Client: The target is zinc-binding protein A33-like isoform X1 from Episquamata, and the binder is a 90-residue minibinder. All the structures and binding outcomes discussed here are computed, with no laboratory affinity measurements behind them.
Target sequence: MNLKKNVSKIPSALISWIKDQLKKENNQLQAENEFLDVHFYRVDLTLDLKTAHPRLEVSEDGKSVRDTGNIHHVLMSKERFESHTFVLAKQGFSKGNYYWEVEVSHKNVWDLGVASETAPRIGKITLSPQNGYWVIGCDYRKDYWARTDPWTRLNMPSKPTRIGIFLNVKSHEISFYDAKRKHKLYTFLHVASGKFYPFFSTGSVKGEEFDNGELIISPWF
Starting binder, the first current lead: SSRDPDEPTEEELQEDIEWVEEFLKGPRKQAARLKRLLKELKRQGPSMAKYYDRAFELRNKYLRLIKTAERFLESLKRQKREVRRRRLAQ

In silico complex, binder last:
Amino acid sequence: MNLKKNVSKIPSALISWIKDQLKKENNQLQAENEFLDVHFYRVDLTLDLKTAHPRLEVSEDGKSVRDTGNIHHVLMSKERFESHTFVLAKQGFSKGNYYWEVEVSHKNVWDLGVASETAPRIGKITLSPQNGYWVIGCDYRKDYWARTDPWTRLNMPSKPTRIGIFLNVKSHEISFYDAKRKHKLYTFLHVASGKFYPFFSTGSVKGEEFDNGELIISPWF
Amino acid sequence: SSRDPDEPTEEELQEDIEWVEEFLKGPRKQAARLKRLLKELKRQGPSMAKYYDRAFELRNKYLRLIKTAERFLESLKRQKREVRRRRLAQ
């Protein structure tokens, strides 16, 4: 913002516009402050192959997952999702604060959040807090939703590239961030007590638009 | 010497000056907080380098906002003096 100091008086309309720009920038920096604070709680996650639906491929380092479109031979596991292309991280949290990021730029359909330890894994699962799931996602029409009952539409000015997830077990809150823009997308309040696992869904593919892109746990460096 | 209907009055400029002075309190507080945070992160060593870099960048953004607002404030004060001078010369 450049002001002409030598030759011009500032009209009332320009003064108002400058004040609005100062407020807008300060609001953006306040959001960046909050985002900085959650990074203190950054954790390193590894996907748990034993929970992965048989259609999913988890990378060797446990940092990425994709929907292959085909069922694989997998080891038997009581912990495995059988009806939905879901997978959990190995790390479970029963107290404290935890933050992780997931790269979603290569996906058209996804859901991310946390699942309660006691949440159902077999049969048809509706992602909702009542069923032990606190999740936001993107459907194939590029609409973004918090999976409340009914679903809550999220305002996404552009396609996100990384989603941040902040779990505060003591406060019973789960917050979601656009990590590149450094602003909050949604917060679930009144989250149940218990043990929670980071949750990943590659989503359902409808029609001919199969989506085999990866969800990637962002490295912490 | 006719009045410019687009120019703020001396009283309106004073209100704008007070607004900017109040506005600056927040960013100045945050820049000071981040300065203290940076000292603590440096004390904790290289494991905190990424947090340090992010806090450093954010503090610089606050410092630039403060500088912009301070320049605007000085422009408003200069303009108020000019409006007052013109009024008194009538």
After the L34F edit, is predicted binding to the target going down?

Consultant: No, it is predicted to stay level, so the current lead keeps L34. This residue sits on the binder's helix 1, where the leucine only grazes the target's N33 and L36. Phenylalanine packs against both. The larger aromatic ring finds more to touch, but the added contact brings no predicted gain.

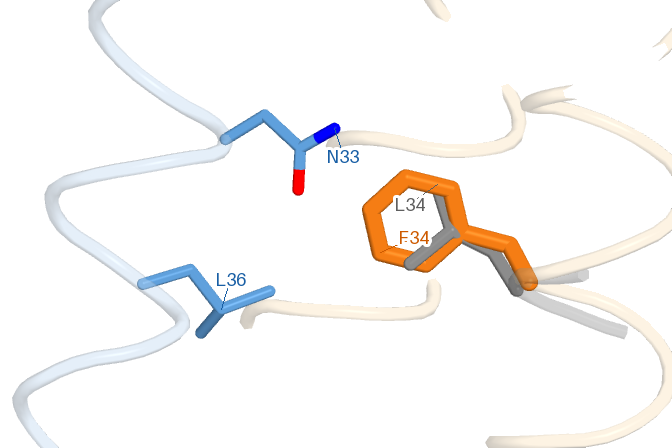
Close-up of L34F, with the old side chain in gray, the new one in orange and the target's N33 and L36 in blue. Each close-up shows one of several predicted models, with close polar atoms joined by dashes; some don't hold up in repeat predictions, and the text doesn't count them.

Client: Following K61R, how does the candidate compare with the current lead in its predicted binding?

Consultant: It is predicted to bind comparably, and K61 stays. On helix 2 of the binder, K61 packs on the target's L29 and forms a salt bridge with its E32. R61 keeps both contacts and adds a salt bridge with the target's E25. Either side chain brings the positive charge that this acidic patch suits, which probably explains why the swap changes so little.

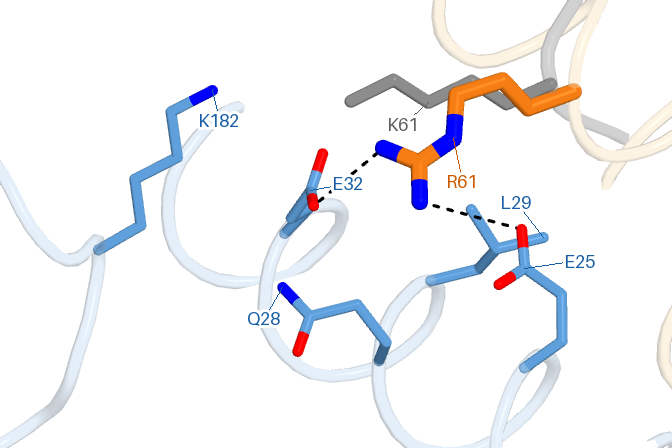
Close-up of K61R beside the target's E25, Q28, L29, E32 and K182.

Client: Would Y62R hurt the binder's predicted grip on the target?

Consultant: No, predicted binding should hold steady, though the edit is not carried forward. Y62, also on helix 2, hydrogen-bonds to the backbone of the target's L29 and packs on L29 and N33. R62 still packs on L29 but trades the old hydrogen bond for one to the target's N26. Elsewhere, the binder's R33 loses its hydrogen bond to N33. One polar contact replacing another may be why the balance holds.

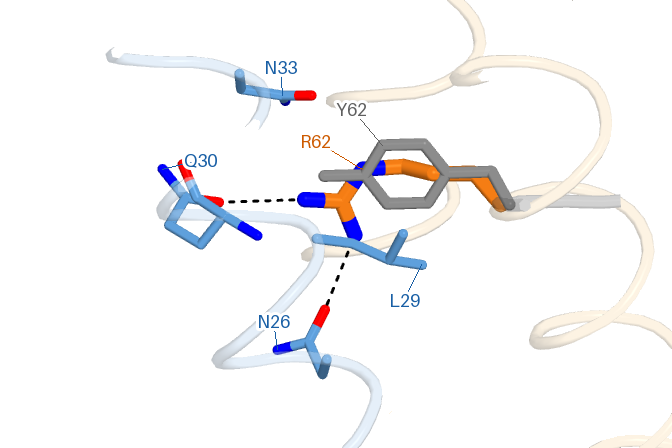
Close-up of Y62R beside the target's N26, L29, Q30 and N33.

Client: After the L65I edit, is predicted binding going down?

Consultant: No, it goes up instead in the predictions, and I65 is carried forward into the current lead. L65 lies on helix 2 against the target's L22, E25, N26 and L29. Isoleucine, equally greasy but branched differently, keeps all of these except L29. That local change doesn't explain a gain. Elsewhere, the binder's K50 picks up a salt bridge with the target's E101, while also coming near the like-charged R162, and M48 now packs on R42. Y51 loses its packing on W220. The new salt bridge may contribute, but the link to position 65 is unclear.

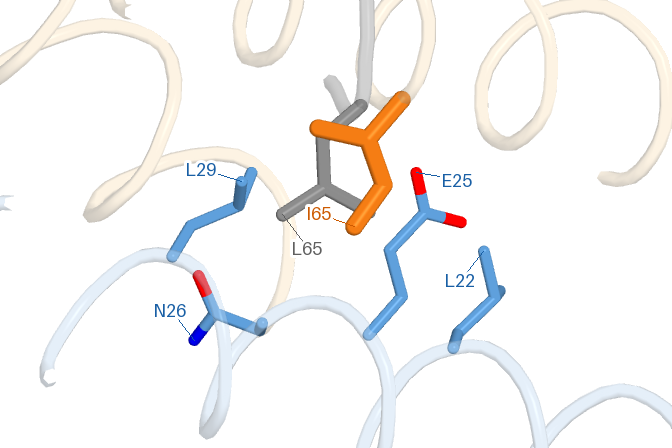
Close-up of L65I beside the target's L22, E25, N26 and L29.

Client: Following R71E, how does the candidate compare with the current lead?

Consultant: It is predicted to bind worse, so R71 stays. This helix 2 arginine has only a glancing contact with the target's L3, and E71 has no lasting contact at all. The edit reverses the charge, yet its own surroundings say little about the drop. Elsewhere, K50 loses its salt bridge with E101 and its closeness to R162, and M48 no longer packs on R42. Losing that salt bridge may be part of the cost.

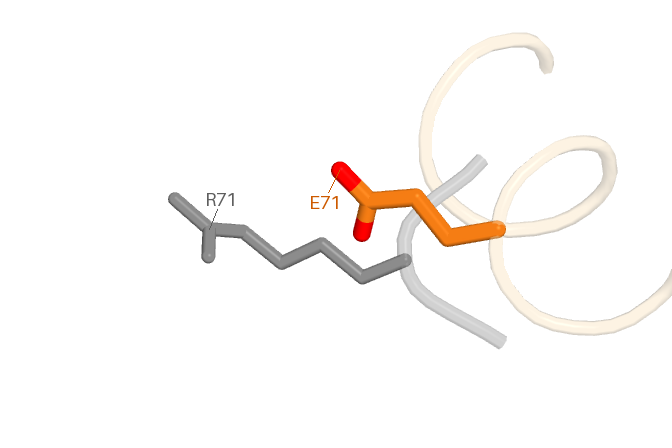
Close-up of R71E, with no target residue near enough to be drawn.

Client: Would K50R hurt the binder's predicted grip?

Consultant: No, it is predicted to improve it, and R50 joins I65 in the current lead. Position 50 is at the start of helix 2. There, K50 forms a salt bridge with the target's E101, hydrogen-bonds to the backbone of P219 and packs on W220, despite the nearby positive charge of R162. R50 keeps all of that, also packs on S218, and gains a hydrogen bond between its own backbone and that of W220. Nearby, A49 now packs on F221 and Y51 on R42. Arginine's larger charged group probably suits this mix of acidic, polar and aromatic neighbors.

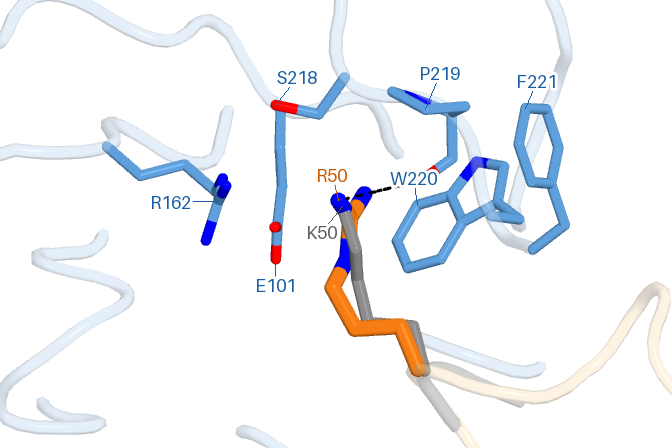
Close-up of K50R beside the target's E101, R162, S218, P219, W220 and F221.

Client: After the Y62L edit, is predicted binding going down?

Consultant: Yes, it is expected to go down, and Y62 stays. In the current lead, the tyrosine hydrogen-bonds to the backbone of the target's L29 and packs on the same residue. L62 keeps the packing, but its side chain cannot form a hydrogen bond. Y51 also loses its packing on R42. The missing polar contact is a likely reason for the loss.

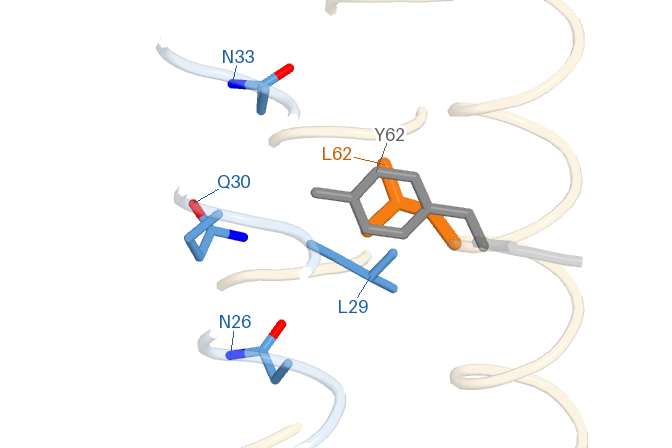
Close-up of Y62L beside the target's N26, L29, Q30 and N33.

Client: Following R50H, how does the candidate compare with the current lead?

Consultant: It is predicted to bind far worse, so R50 stays. The arginine's salt bridge with E101, its hydrogen bonds to P219 and W220, and its packing on S218 and W220 all disappear. H50 makes only slight contact with the target's H39, R42 and W220. The neighboring binder residues M48, A49 and Y51 lose their packing too. Histidine is shorter and usually carries little positive charge, so it is probably a poor partner for E101.

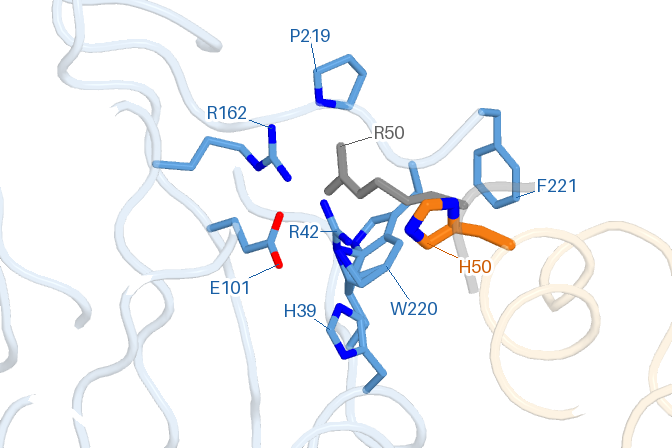
Close-up of R50H beside the target's H39, R42, E101, R162, P219, W220 and F221.

Client: Would L58W hurt the binder's predicted grip?

Consultant: Yes, it is predicted to weaken binding by a large margin, and L58 stays. This leucine, on helix 2, packs on the target's L29, E32, N33 and L36. W58 touches the same four, so the local contacts don't account for the fall. Elsewhere, W19 loses K23, M48 loses R42 and A49 loses F221, while R50 gains packing on F221 and Y51 on W220. Tryptophan's bulk may be too much for a place that leucine already fills.

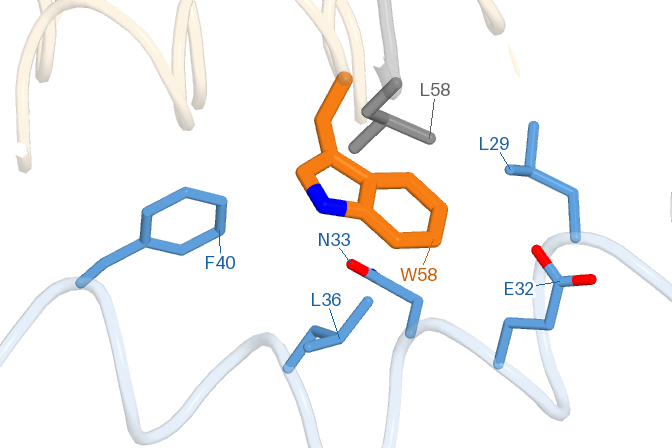
Close-up of L58W beside the target's L29, E32, N33, L36 and F40.

Client: After the Y62F edit, is predicted binding going down?

Consultant: Yes, it is predicted to go down, and steeply, so Y62 remains. Phenylalanine keeps the aromatic ring and the packing on the target's L29, but lacks the hydroxyl and loses the hydrogen bond to L29's backbone. M48 and A49 also lose their packing on R42 and F221, while R50 gains packing on F221 and moves away from R162. As with leucine here, the lost polar contact probably matters, though it may not explain the full size of the drop.

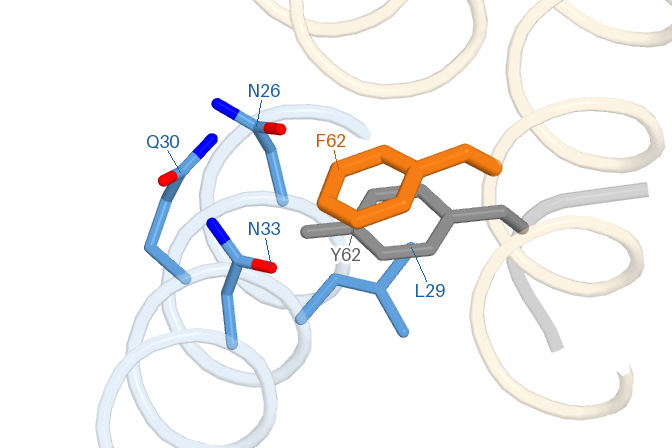
Close-up of Y62F beside the target's N26, L29, Q30 and N33.

Client: Following L58F, how does the candidate compare with the current lead?

Consultant: It is predicted to bind far worse, and L58 stays. F58 packs on the same target residues as the leucine: L29, E32, N33 and L36. Around it, L41 gains packing on F40, R50 on F221, and Y51 a hydrogen bond to the backbone of H39. M48 and A49 lose their packing on R42 and F221. The contact list doesn't settle the matter, but excess size is again a plausible cause.

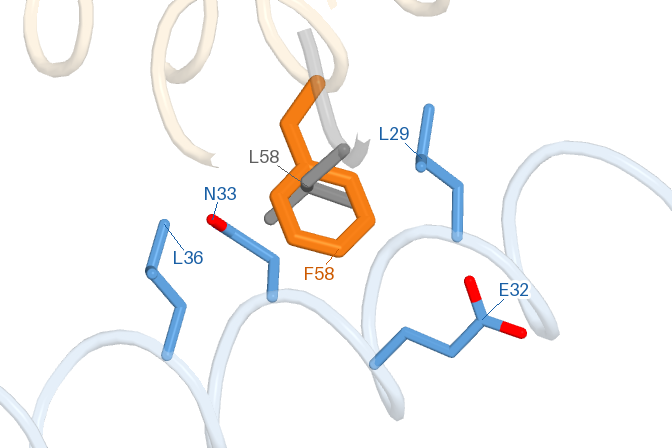
Close-up of L58F beside the target's L29, E32, N33 and L36.

Client: Would R50Y hurt the binder's predicted grip?

Consultant: Yes, it is predicted to weaken binding greatly, so R50 stays. Y50 packs on the target's H39 but gives up the arginine's contacts with E101, S218, P219 and W220. The binder's R54 also loses its salt bridge with E101, and M48 and A49 lose their packing. Tyrosine has an aromatic ring but no positive charge to pair with E101, which probably costs more than the new packing returns.

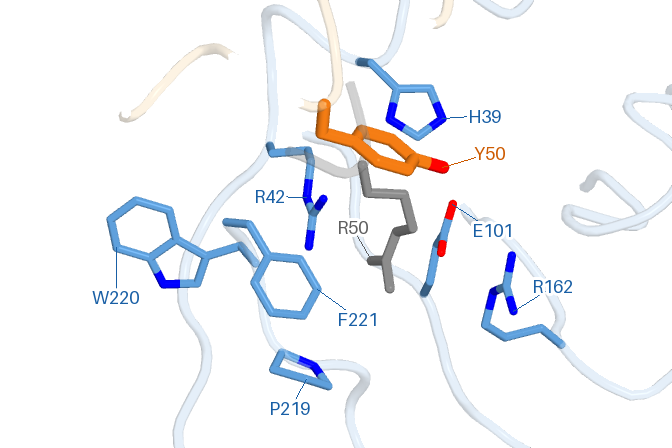
Close-up of R50Y beside the target's H39, R42, E101, R162, P219, W220 and F221.

Client: After the E82Y edit, is predicted binding going down?

Consultant: No, it is expected to stay level, and the current lead keeps E82. This helix 2 glutamate has no lasting contact with the target. Y82 packs on the target's K9, but D4 loses its salt bridge with that lysine and E7 its packing there, while R86 brings a like charge close. The new contact may simply be offset by those losses.

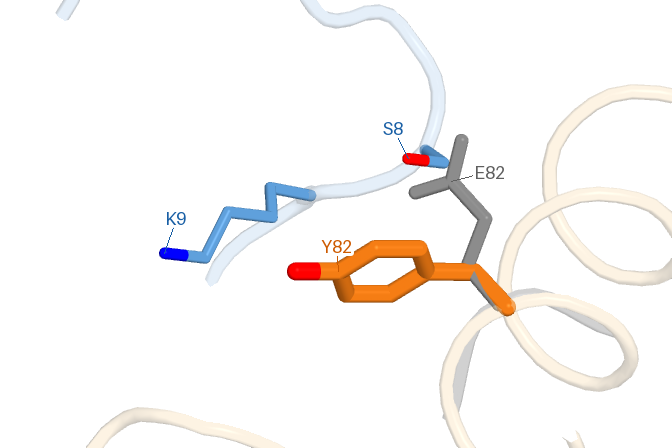
Close-up of E82Y beside the target's S8 and K9.

Client: Following A55Y, how does the candidate compare with the current lead?

Consultant: It is predicted to bind far worse, so A55 stays. The small alanine, on helix 2, packs on the target's L36. Y55 does more: it packs on L36 and F40 and hydrogen-bonds to D37 and to the backbone of L36 and D37. Nearby, L37, L41 and R54 gain packing as well. Yet M48 and A49 lose theirs on R42 and F221. Perhaps the bulky ring disturbs a close fit, but the contacts alone don't prove it.

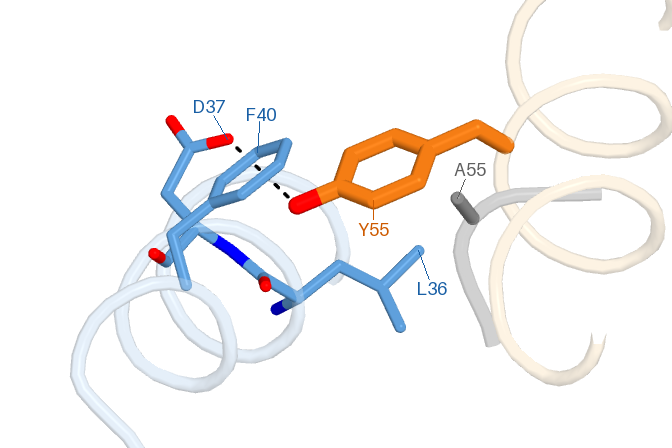
Close-up of A55Y beside the target's L36, D37 and F40.

Client: Would L37F hurt the binder's predicted grip?

Consultant: Yes, it is predicted to weaken binding severely, and L37 stays. On helix 1, the leucine barely meets the target's L36, whereas F37 packs on L36 and F40. Against that, M48 and A49 lose their packing on R42 and F221. The greasy match looks reasonable, so the extra size may be the problem, though the contacts don't show how.

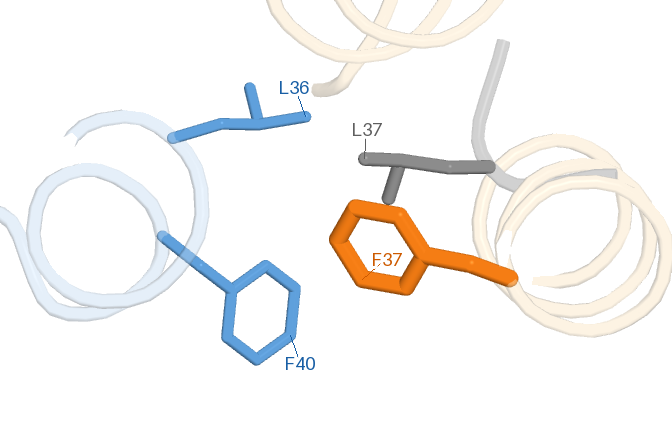
Close-up of L37F beside the target's L36 and F40.

Client: After the A49G edit, is predicted binding going down?

Consultant: No, it is predicted to go up instead, and G49 enters the current lead. A49 sits in the loop before helix 2 and packs on the target's F221. Glycine has no side chain and makes no lasting contact. M48 also loses its packing on R42, and R50 its backbone hydrogen bond with W220, while Q44 gains a hydrogen bond to R42. That one gain hardly explains the improvement; glycine's greater flexibility may help, but this is uncertain.

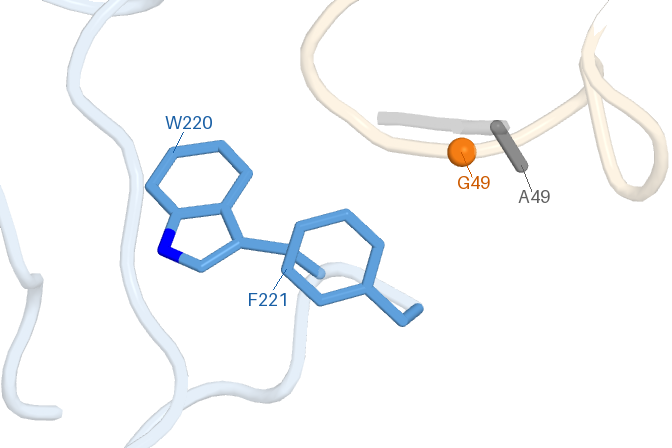
Close-up of A49G beside the target's W220 and F221.

Client: Which design is the overall best, and how does it compare with the start?

Consultant: It is the one carrying L65I/K50R/A49G, predicted to bind far better than the starting binder.
Final binder: SSRDPDEPTEEELQEDIEWVEEFLKGPRKQAARLKRLLKELKRQGPSMGRYYDRAFELRNKYLRIIKTAERFLESLKRQKREVRRRRLAQ

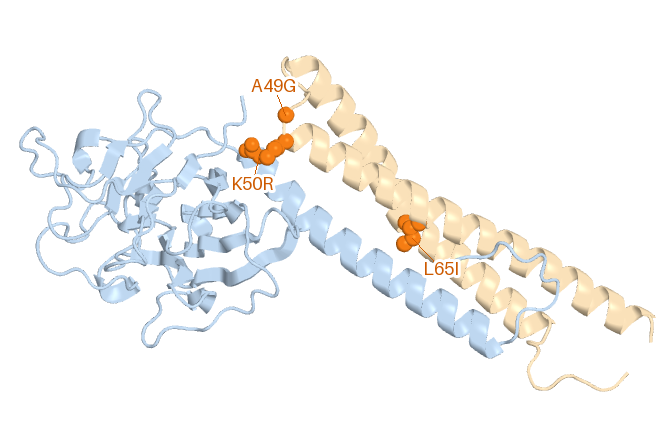
The whole final complex, with the target in pale blue, the binder in pale orange and the side chains that differ from the start as orange spheres.

Client: What, then, does this target want from a binder?

Consultant: The predictions favor a long, positively charged side chain at position 50, with arginine ahead of lysine, to pair with the target's E101 and reach S218, P219 and W220. Histidine and tyrosine are best avoided there. Position 62 favors a side chain that can hydrogen-bond while packing on L29: tyrosine serves, arginine held level in the starting design, and leucine and phenylalanine fall short. At 61, lysine or arginine suits the acidic E32.

Along the target's long helix, fit seems to matter more than contact count. Leucine is favored at 58 and 37, alanine at 55 and isoleucine at 65; large aromatics at 58, 55 and 37 are predicted to be costly, even where they add contacts. Position 34 tolerates phenylalanine, so this is not a rule against every aromatic. Glycine is favored at 49, for reasons that remain unclear, and a negative charge at 71 is best avoided.

Other contacts in the final model were not tested by edits, but make chemical sense: D4 and D16 pair with the target's K9 and K19, while F23, F72 and L76 offer greasy surfaces to residues such as L22 and I15. Keeping them is a sensible default, not a demonstrated need.